# Design review of a nanobody against a MafI family immunity protein

Target, a MafI family immunity protein from Pseudomonas sp. M47T1: MTVYDKIVLTFGRKFEGRLLPEILEGAMNYVGHGEARLAFEILCDHIAEHDVVITLAEYNEAIILAEEMGSNFEELPFVYIRKNLVVD

Starting nanobody (VHH): QVQLQESGGGLVQAGGSLRLSCAASERISNLVYTGWFRQGPGKEREFAAAIVTTDGDTYYADSVKGRFTISRDNDKNTVYLQMNSLKPDDTAVYYCAALVDLDELDSDENPLKRYWGQGTQVTVSS

Predicted starting complex, target first:
Amino acid sequence: MTVYDKIVLTFGRKFEGRLLPEILEGAMNYVGHGEARLAFEILCDHIAEHDVVITLAEYNEAIILAEEMGSNFEELPFVYIRKNLVVD
Amino acid sequence: QVQLQESGGGLVQAGGSLRLSCAASERISNLVYTGWFRQGPGKEREFAAAIVTTDGDTYYADSVKGRFTISRDNDKNTVYLQMNSLKPDDTAVYYCAALVDLDELDSDENPLKRYWGQGTQVTVSS
């Protein structure tokens, strides 16, 4: 289990209650198969597709996780995710 | 356009320290993070450290955690990377990066834009 496995699981748990359990578990199952980057990318797709309301801190964390894992953040759905940020 | 100026690179013996600086030419609007990437000989450019603008949270690649510290001076538009306990494997060109959110909601394009500095060489001899 890599350090990214724990980071991605911890990030994913924040969305309990904002994503259906089966959707969230479907993404997080990839961590157990050594695919933490894929799990994170699928989670981002779900956040976008299900119009999940997220905080600015969560948005920024997702950006940094993409950079840390070497995901191509231009292929990630940040353009859609950012539309549902909480305005405080 | 944002311009980033790195300084502080050089040659150092293993176990030594260096402090890199990244100064922005002007205050950067909509800055998400300022950080550092590095590219060692024959390797891909990789994330090293970042500091998030809004809350000041810091993030480190596992390979540098505990040895490198990122910090910022908002008055000088400058971010620092303190590199301690340097190893030969830390030899790389270090690139400052700034990521902005362009806040263009009417575009199909990704609003996140990363700007790079020119890079500064760090060489750690055994």

The site was a helical surface of the target. Its nonpolar residues included Ile63, Ile64, Phe73, Phe78 and Val79, and its polar ones Asn60, Glu61, Glu67, Glu68 and Arg82. The binder met it with all three CDR loops and part of its framework. Numbering is sequential along each chain rather than by an antibody scheme, and both chains have a Tyr59. All structures and effects on binding described here were computed, and none was measured.

Trial 1. Binder Tyr33 was changed to Arg, Val52 to Leu and Tyr59 to Trp. Tyr33, in CDR1, had rested on target Ile63, Ile64 and Glu67 and hydrogen-bonded to that glutamate. The other two, in CDR2, had touched target Ile64, and Val52 also Asn60. Predicted affinity fell sharply, and the complex could not be modelled reliably. Changing three neighbours of Ile64 may have spoiled the fit around it, but no one mutation could be blamed.

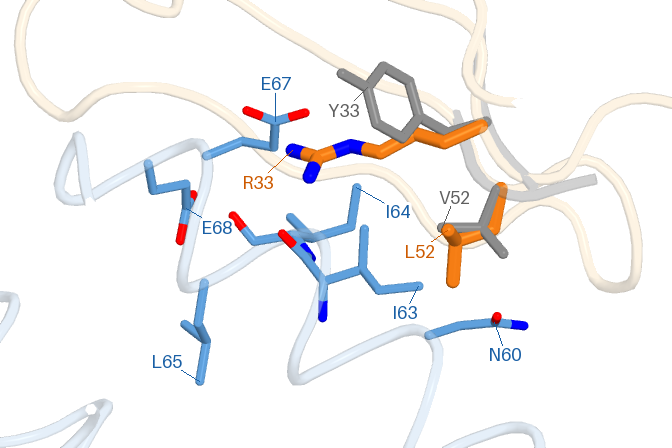
Tyr33 to Arg and Val52 to Leu, overlaid on the earlier pose near target Asn60, Ile64 and Glu67, with old side chains gray, new ones orange and target residues blue. Only one of the repeated predictions is pictured each time, with dashes for its possible hydrogen bonds; the text goes by what most predictions agree on, which may be fewer bonds.

Trial 2. The only mutation was Val32 to Thr in CDR1, where the valine had lain against target Ile63. Predicted affinity stayed about level, and the starting design remained the running best. The more polar threonine only grazed target Asn60 and Ile63. Binder Asp101 lost its hydrogen bond to target Tyr59, and binder Leu112 lost contact with target Ile63 and Phe78, apparently at little cost.

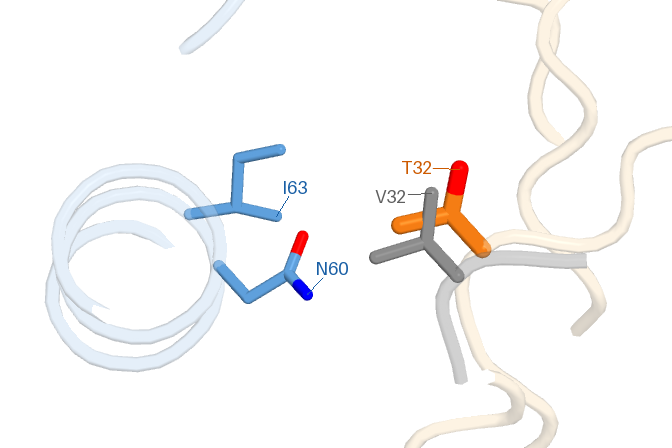
Val32 to Thr beside target Asn60 and Ile63.

Trial 3. Binder Tyr33 to Phe was combined with two CDR3 mutations, Leu99 to Pro and Asp101 to Ser. Tyr33 had bonded to target Glu67, and Leu99 had touched target Ile63 and Phe73. Asp101 had made a hydrogen bond to target Tyr59 and a salt bridge to Arg82. A large fall in predicted affinity followed, with no dependable pose. The loss of polar partners or a proline-induced change in loop shape could each have contributed.

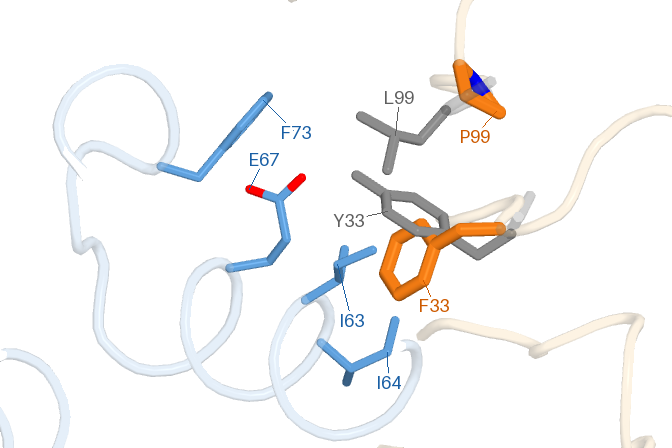
Tyr33 to Phe and Leu99 to Pro, overlaid on the earlier pose near target Ile63, Glu67 and Phe73.

Trial 4. Leu112 to Tyr replaced a CDR3 residue that had packed against target Ile63, Phe73 and Phe78. Predicted affinity rose, making this the running best. The tyrosine touched target Tyr59, Phe73, Phe78 and Val79 and hydrogen-bonded to that Tyr59. Elsewhere, binder Phe47 gained contact with target Ile64, while binder Leu99 lost it with Ile63. A larger ring with a polar tip probably suited this aromatic patch, covering more of it while reaching a bonding partner.

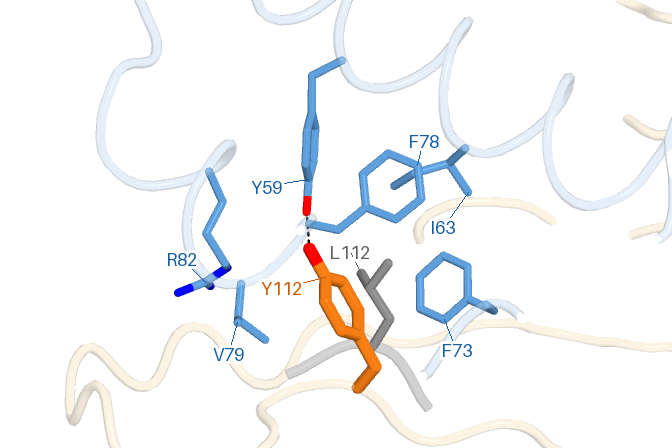
Leu112 to Tyr among target Tyr59, Phe73, Phe78 and Val79.

Trial 5. CDR3 received Pro111 to Leu, Tyr112 to Phe and Arg114 to Lys. On the target, Pro111 had touched Val79 and Arg82, Tyr112 had occupied the aromatic patch, and Arg114 had formed a salt bridge with Glu67. Predicted affinity fell. Lys114 kept the bridge and Leu111 met target Phe78 and Arg82, while Phe112 touched target Ile63, Phe73 and Phe78 but could not bond to Tyr59. Binder Tyr33 and Phe47 also lost contact with target Ile63 and Ile64, respectively. The missing hydroxyl was a plausible cause, though it was not tested alone.

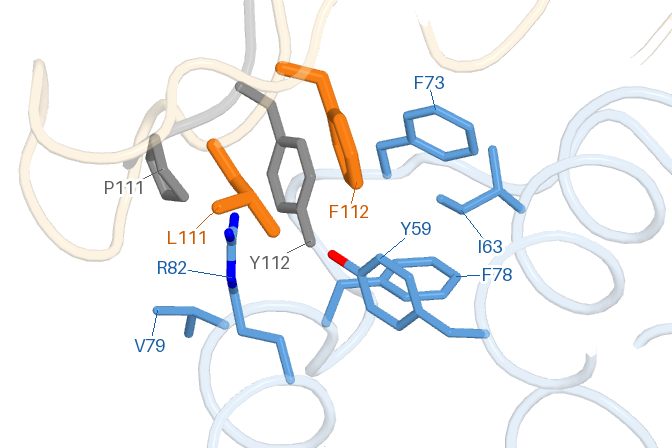
Tyr112 to Phe and Pro111 to Leu near target Tyr59, Phe73, Phe78 and Arg82.

Trial 6. The binder mutations were Tyr33 to Leu, Leu105 to Ser and Tyr112 to Leu. The tyrosines had bonded to target Glu67 and Tyr59, respectively, while Leu105 in CDR3 had only brushed target Arg82. Predicted affinity fell far below the running best, and the binder's placement became uncertain. Removing two rings along with their hydrogen bonds probably mattered more than the change at the marginal position 105.

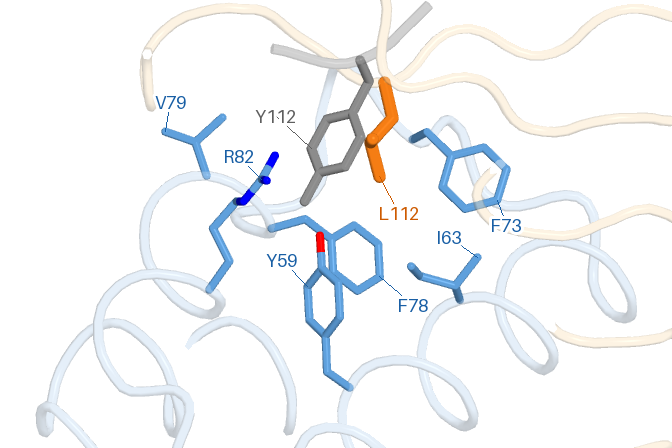
Tyr112 to Leu with target Tyr59, Ile63, Phe73 and Phe78.

Trial 7. This trial changed binder Tyr33 to Asp, Tyr59 to Trp and Pro111 to Arg. Both tyrosines had lain on target Ile64, with Tyr33 also bonding to Glu67, and the proline had touched target Val79 and Arg82. There was a steep fall in predicted affinity. No trustworthy pose emerged, but repulsion was possible, since Asp33 would sit near target Glu67 and Arg111 near target Arg82.

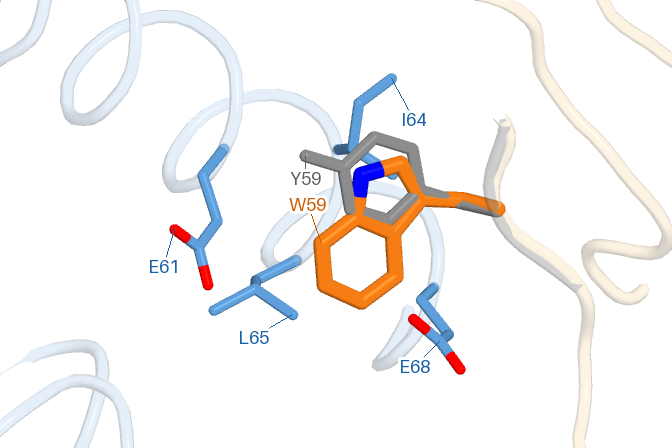
Binder Tyr59 to Trp, overlaid on the earlier pose near target Glu61, Ile64 and Glu68.

Trial 8. Val32 to Ile added one carbon to a binder side chain that had touched target Ile63. Predicted affinity was essentially unchanged, and the mutation was not kept. Isoleucine made the same contact, so the extra bulk seemed to find nothing new.

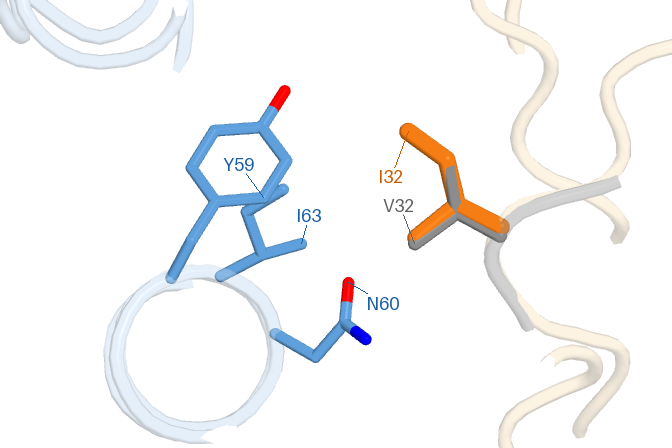
Val32 to Ile beside target Tyr59, Asn60 and Ile63.

Trial 9. Binder Tyr33 went to Trp, Tyr59 to Leu and Pro111 to Ile. The tyrosines had shared target Ile64, Tyr33 had also engaged Ile63 and Glu67, and Pro111 had met target Val79 and Arg82. Predicted affinity fell heavily, leaving no reliable model of the contacts. Tryptophan may have been unable to match tyrosine's shape and bonding geometry, although the other mutations clouded that reading.

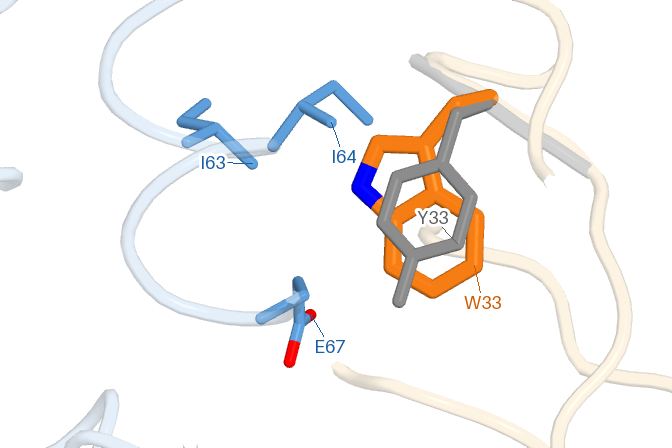
Tyr33 to Trp, overlaid on the earlier pose near target Ile63, Ile64 and Glu67.

Trial 10. Binder Tyr59 to Arg came with Asp101 to Tyr and Leu105 to Ile. Tyr59 had rested on target Ile64, Asp101 had engaged target Tyr59 and Arg82, and Leu105 had grazed that arginine. The variant fell far in predicted affinity and could not be placed with confidence. Losing the ring over Ile64, the charge opposite Arg82, or both could have been responsible.

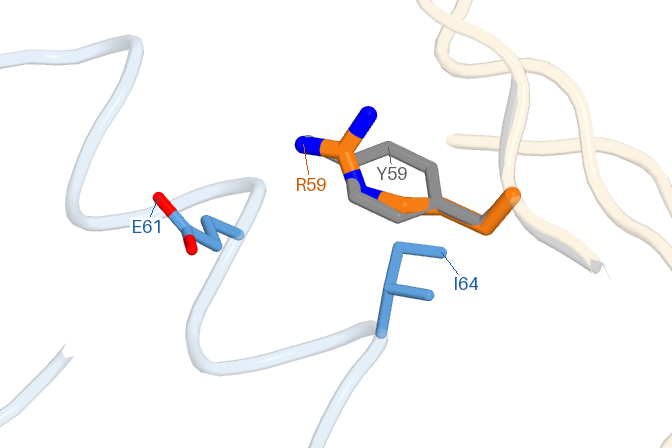
Binder Tyr59 to Arg, overlaid on the earlier pose near target Glu61 and Ile64.

Trial 11. Three CDR3 residues changed: Leu99 to Val, Tyr112 to Arg and Arg114 to Tyr. Their target partners had been Phe73, the aromatic patch and Glu67, respectively. Predicted affinity fell sharply, and no pose was convincing. The combination would have put a charge on a largely nonpolar surface and removed a salt bridge, both likely costs.

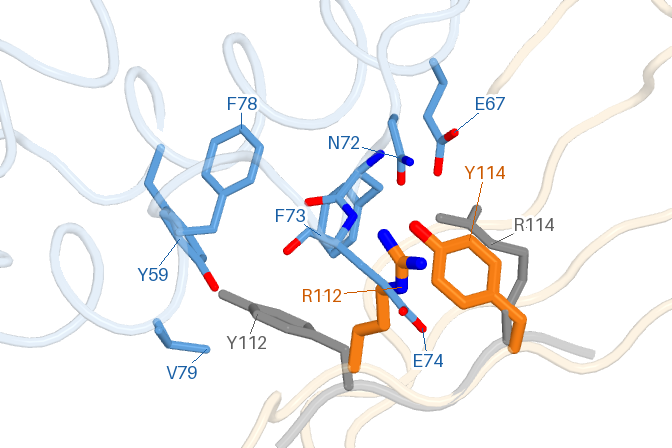
Tyr112 to Arg and Arg114 to Tyr, overlaid on the earlier pose near target Tyr59, Glu67, Phe73 and Phe78.

Trial 12. Also in CDR3, Asp101 went to Asn, Ser107 to Gly and Pro111 to His. Asp101 had bonded to target Tyr59 and Arg82, Ser107 had skimmed target Lys83, and Pro111 had lain against target Val79 and Arg82. The fall in predicted affinity was large, and the new contacts were unresolved. Asparagine resembles aspartate but is uncharged, so loss of the salt bridge was one candidate explanation.

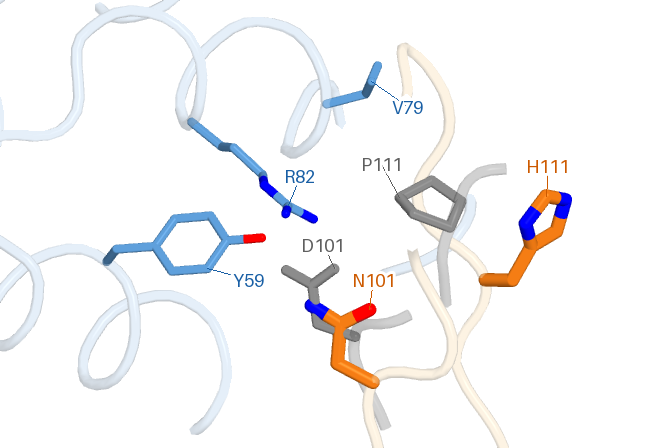
Pro111 to His and Asp101 to Asn near target Tyr59, Val79 and Arg82.

Trial 13. Binder Tyr33 to Phe was tried alone. The tyrosine had covered target Ile63 and Ile64 and hydrogen-bonded to Glu67. Predicted affinity fell steeply, and the binder no longer had a well-defined pose. Because only the hydroxyl was removed, its bond to Glu67 appeared central to the interface. That inference also fitted the earlier variants carrying Arg, Phe, Leu, Asp or Trp here.

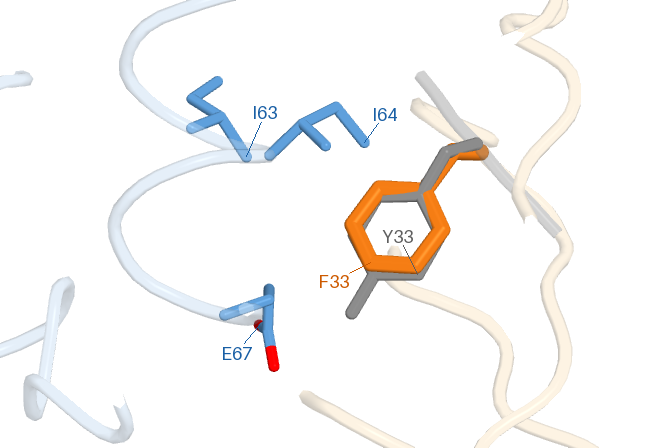
Tyr33 to Phe with target Ile63, Ile64 and Glu67.

Trial 14. The binder received Val32 to Ile, Leu105 to Ile and Pro111 to Gly. Val32 had touched target Ile63, Leu105 had brushed target Arg82, and Pro111 had rested on target Val79 and Arg82. Predicted affinity rose, and all three mutations entered the running best. Ile32 stayed on Ile63, Ile105 had no consistent target partner, and Gly111 only grazed Val79 and Arg82. These contacts did not explain the gain. Since Ile32 alone had made little difference, CDR3 may have settled more favorably, but neither of its mutations was isolated.

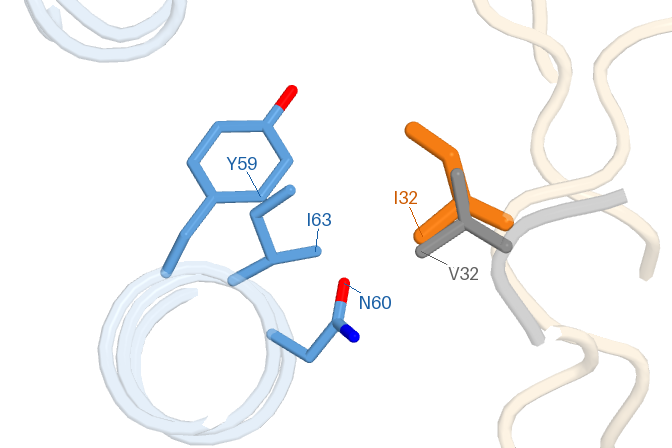
Val32 to Ile near target Tyr59, Asn60 and Ile63.

Trial 15. Binder Tyr59 to Arg was the sole mutation, replacing a ring that now lay against target Glu61 and Ile64. Predicted affinity fell a long way. Yet the arginine formed salt bridges with target Glu61 and Glu68 and still touched Ile64. Surface salt bridges compete with water, and these perhaps could not repay the loss of a flat, rigid ring on the isoleucine.

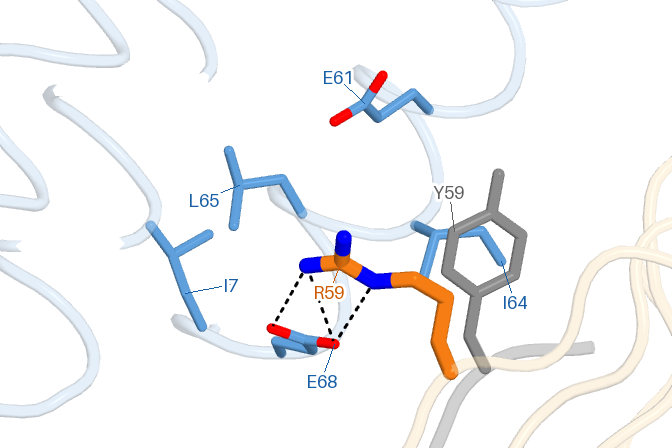
Binder Tyr59 to Arg among target Glu61, Ile64 and Glu68.

Trial 16. Asp55 to Gly in CDR2 accompanied Glu104 to Arg and Arg114 to Leu in CDR3. Only Arg114 had held a steady contact, its salt bridge with target Glu67. Predicted affinity fell greatly, with no credible pose, and the running best stood. Breaking the bridge was the most direct explanation, though the other mutations also altered the loops' charge and perhaps their shape.

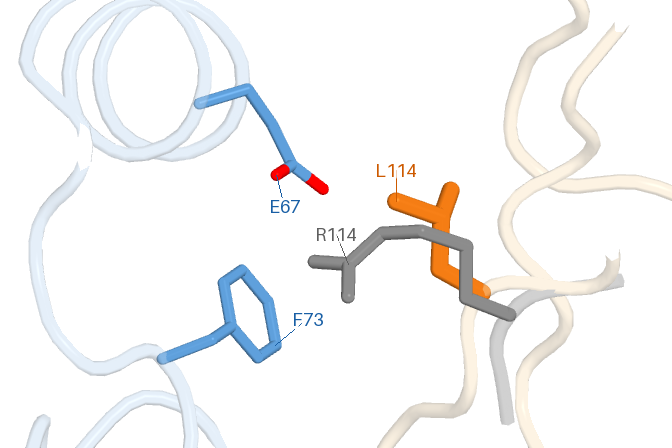
Arg114 to Leu, overlaid on the earlier pose near target Glu67 and Phe73.

The best design overall came from trial 14: QVQLQESGGGLVQAGGSLRLSCAASERISNLIYTGWFRQGPGKEREFAAAIVTTDGDTYYADSVKGRFTISRDNDKNTVYLQMNSLKPDDTAVYYCAALVDLDEIDSDENGYKRYWGQGTQVTVSS

It carried Val32 to Ile, Leu105 to Ile, Pro111 to Gly and Leu112 to Tyr. Its predicted affinity was far above that of the start, and its interface was modelled with moderate confidence.

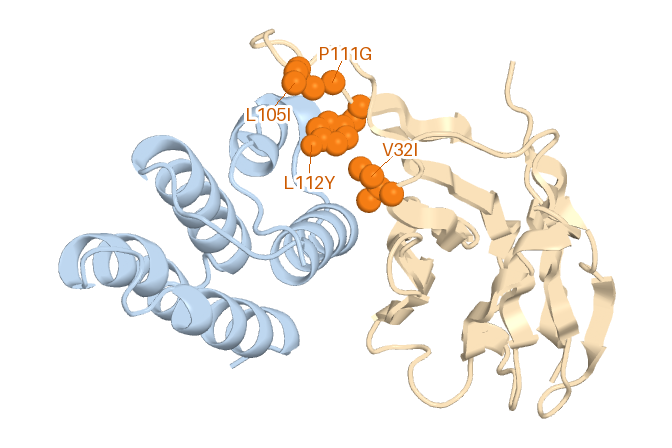
The final complex, with the target pale blue, the binder pale orange and side chains that differ from the start as orange spheres.

The predictions favored a binder that covered the target's nonpolar residues with tyrosines. The clearest cases were Tyr33, lying on target Ile63 and Ile64 and bonding to Glu67, and Tyr112, lying on target Phe73, Phe78 and Val79 and bonding to Tyr59 and the Phe78 backbone. At binder position 59, tyrosine was strongly preferred to arginine. The predictions also favored keeping an acid at 101 opposite target Arg82 and a base at 114 opposite target Glu67, though that evidence came only from combined mutations. Binder Phe37, Phe47, Val52, Thr54 and Leu99 supplied further contacts that were not tested singly. Position 32 accepted Val, Thr or Ile, and positions 105 and 111 did not need close packing. The changes to avoid, by these predictions, were removing the Tyr33 hydroxyl, trading interface tyrosines for charged residues and, less certainly, breaking either salt bridge.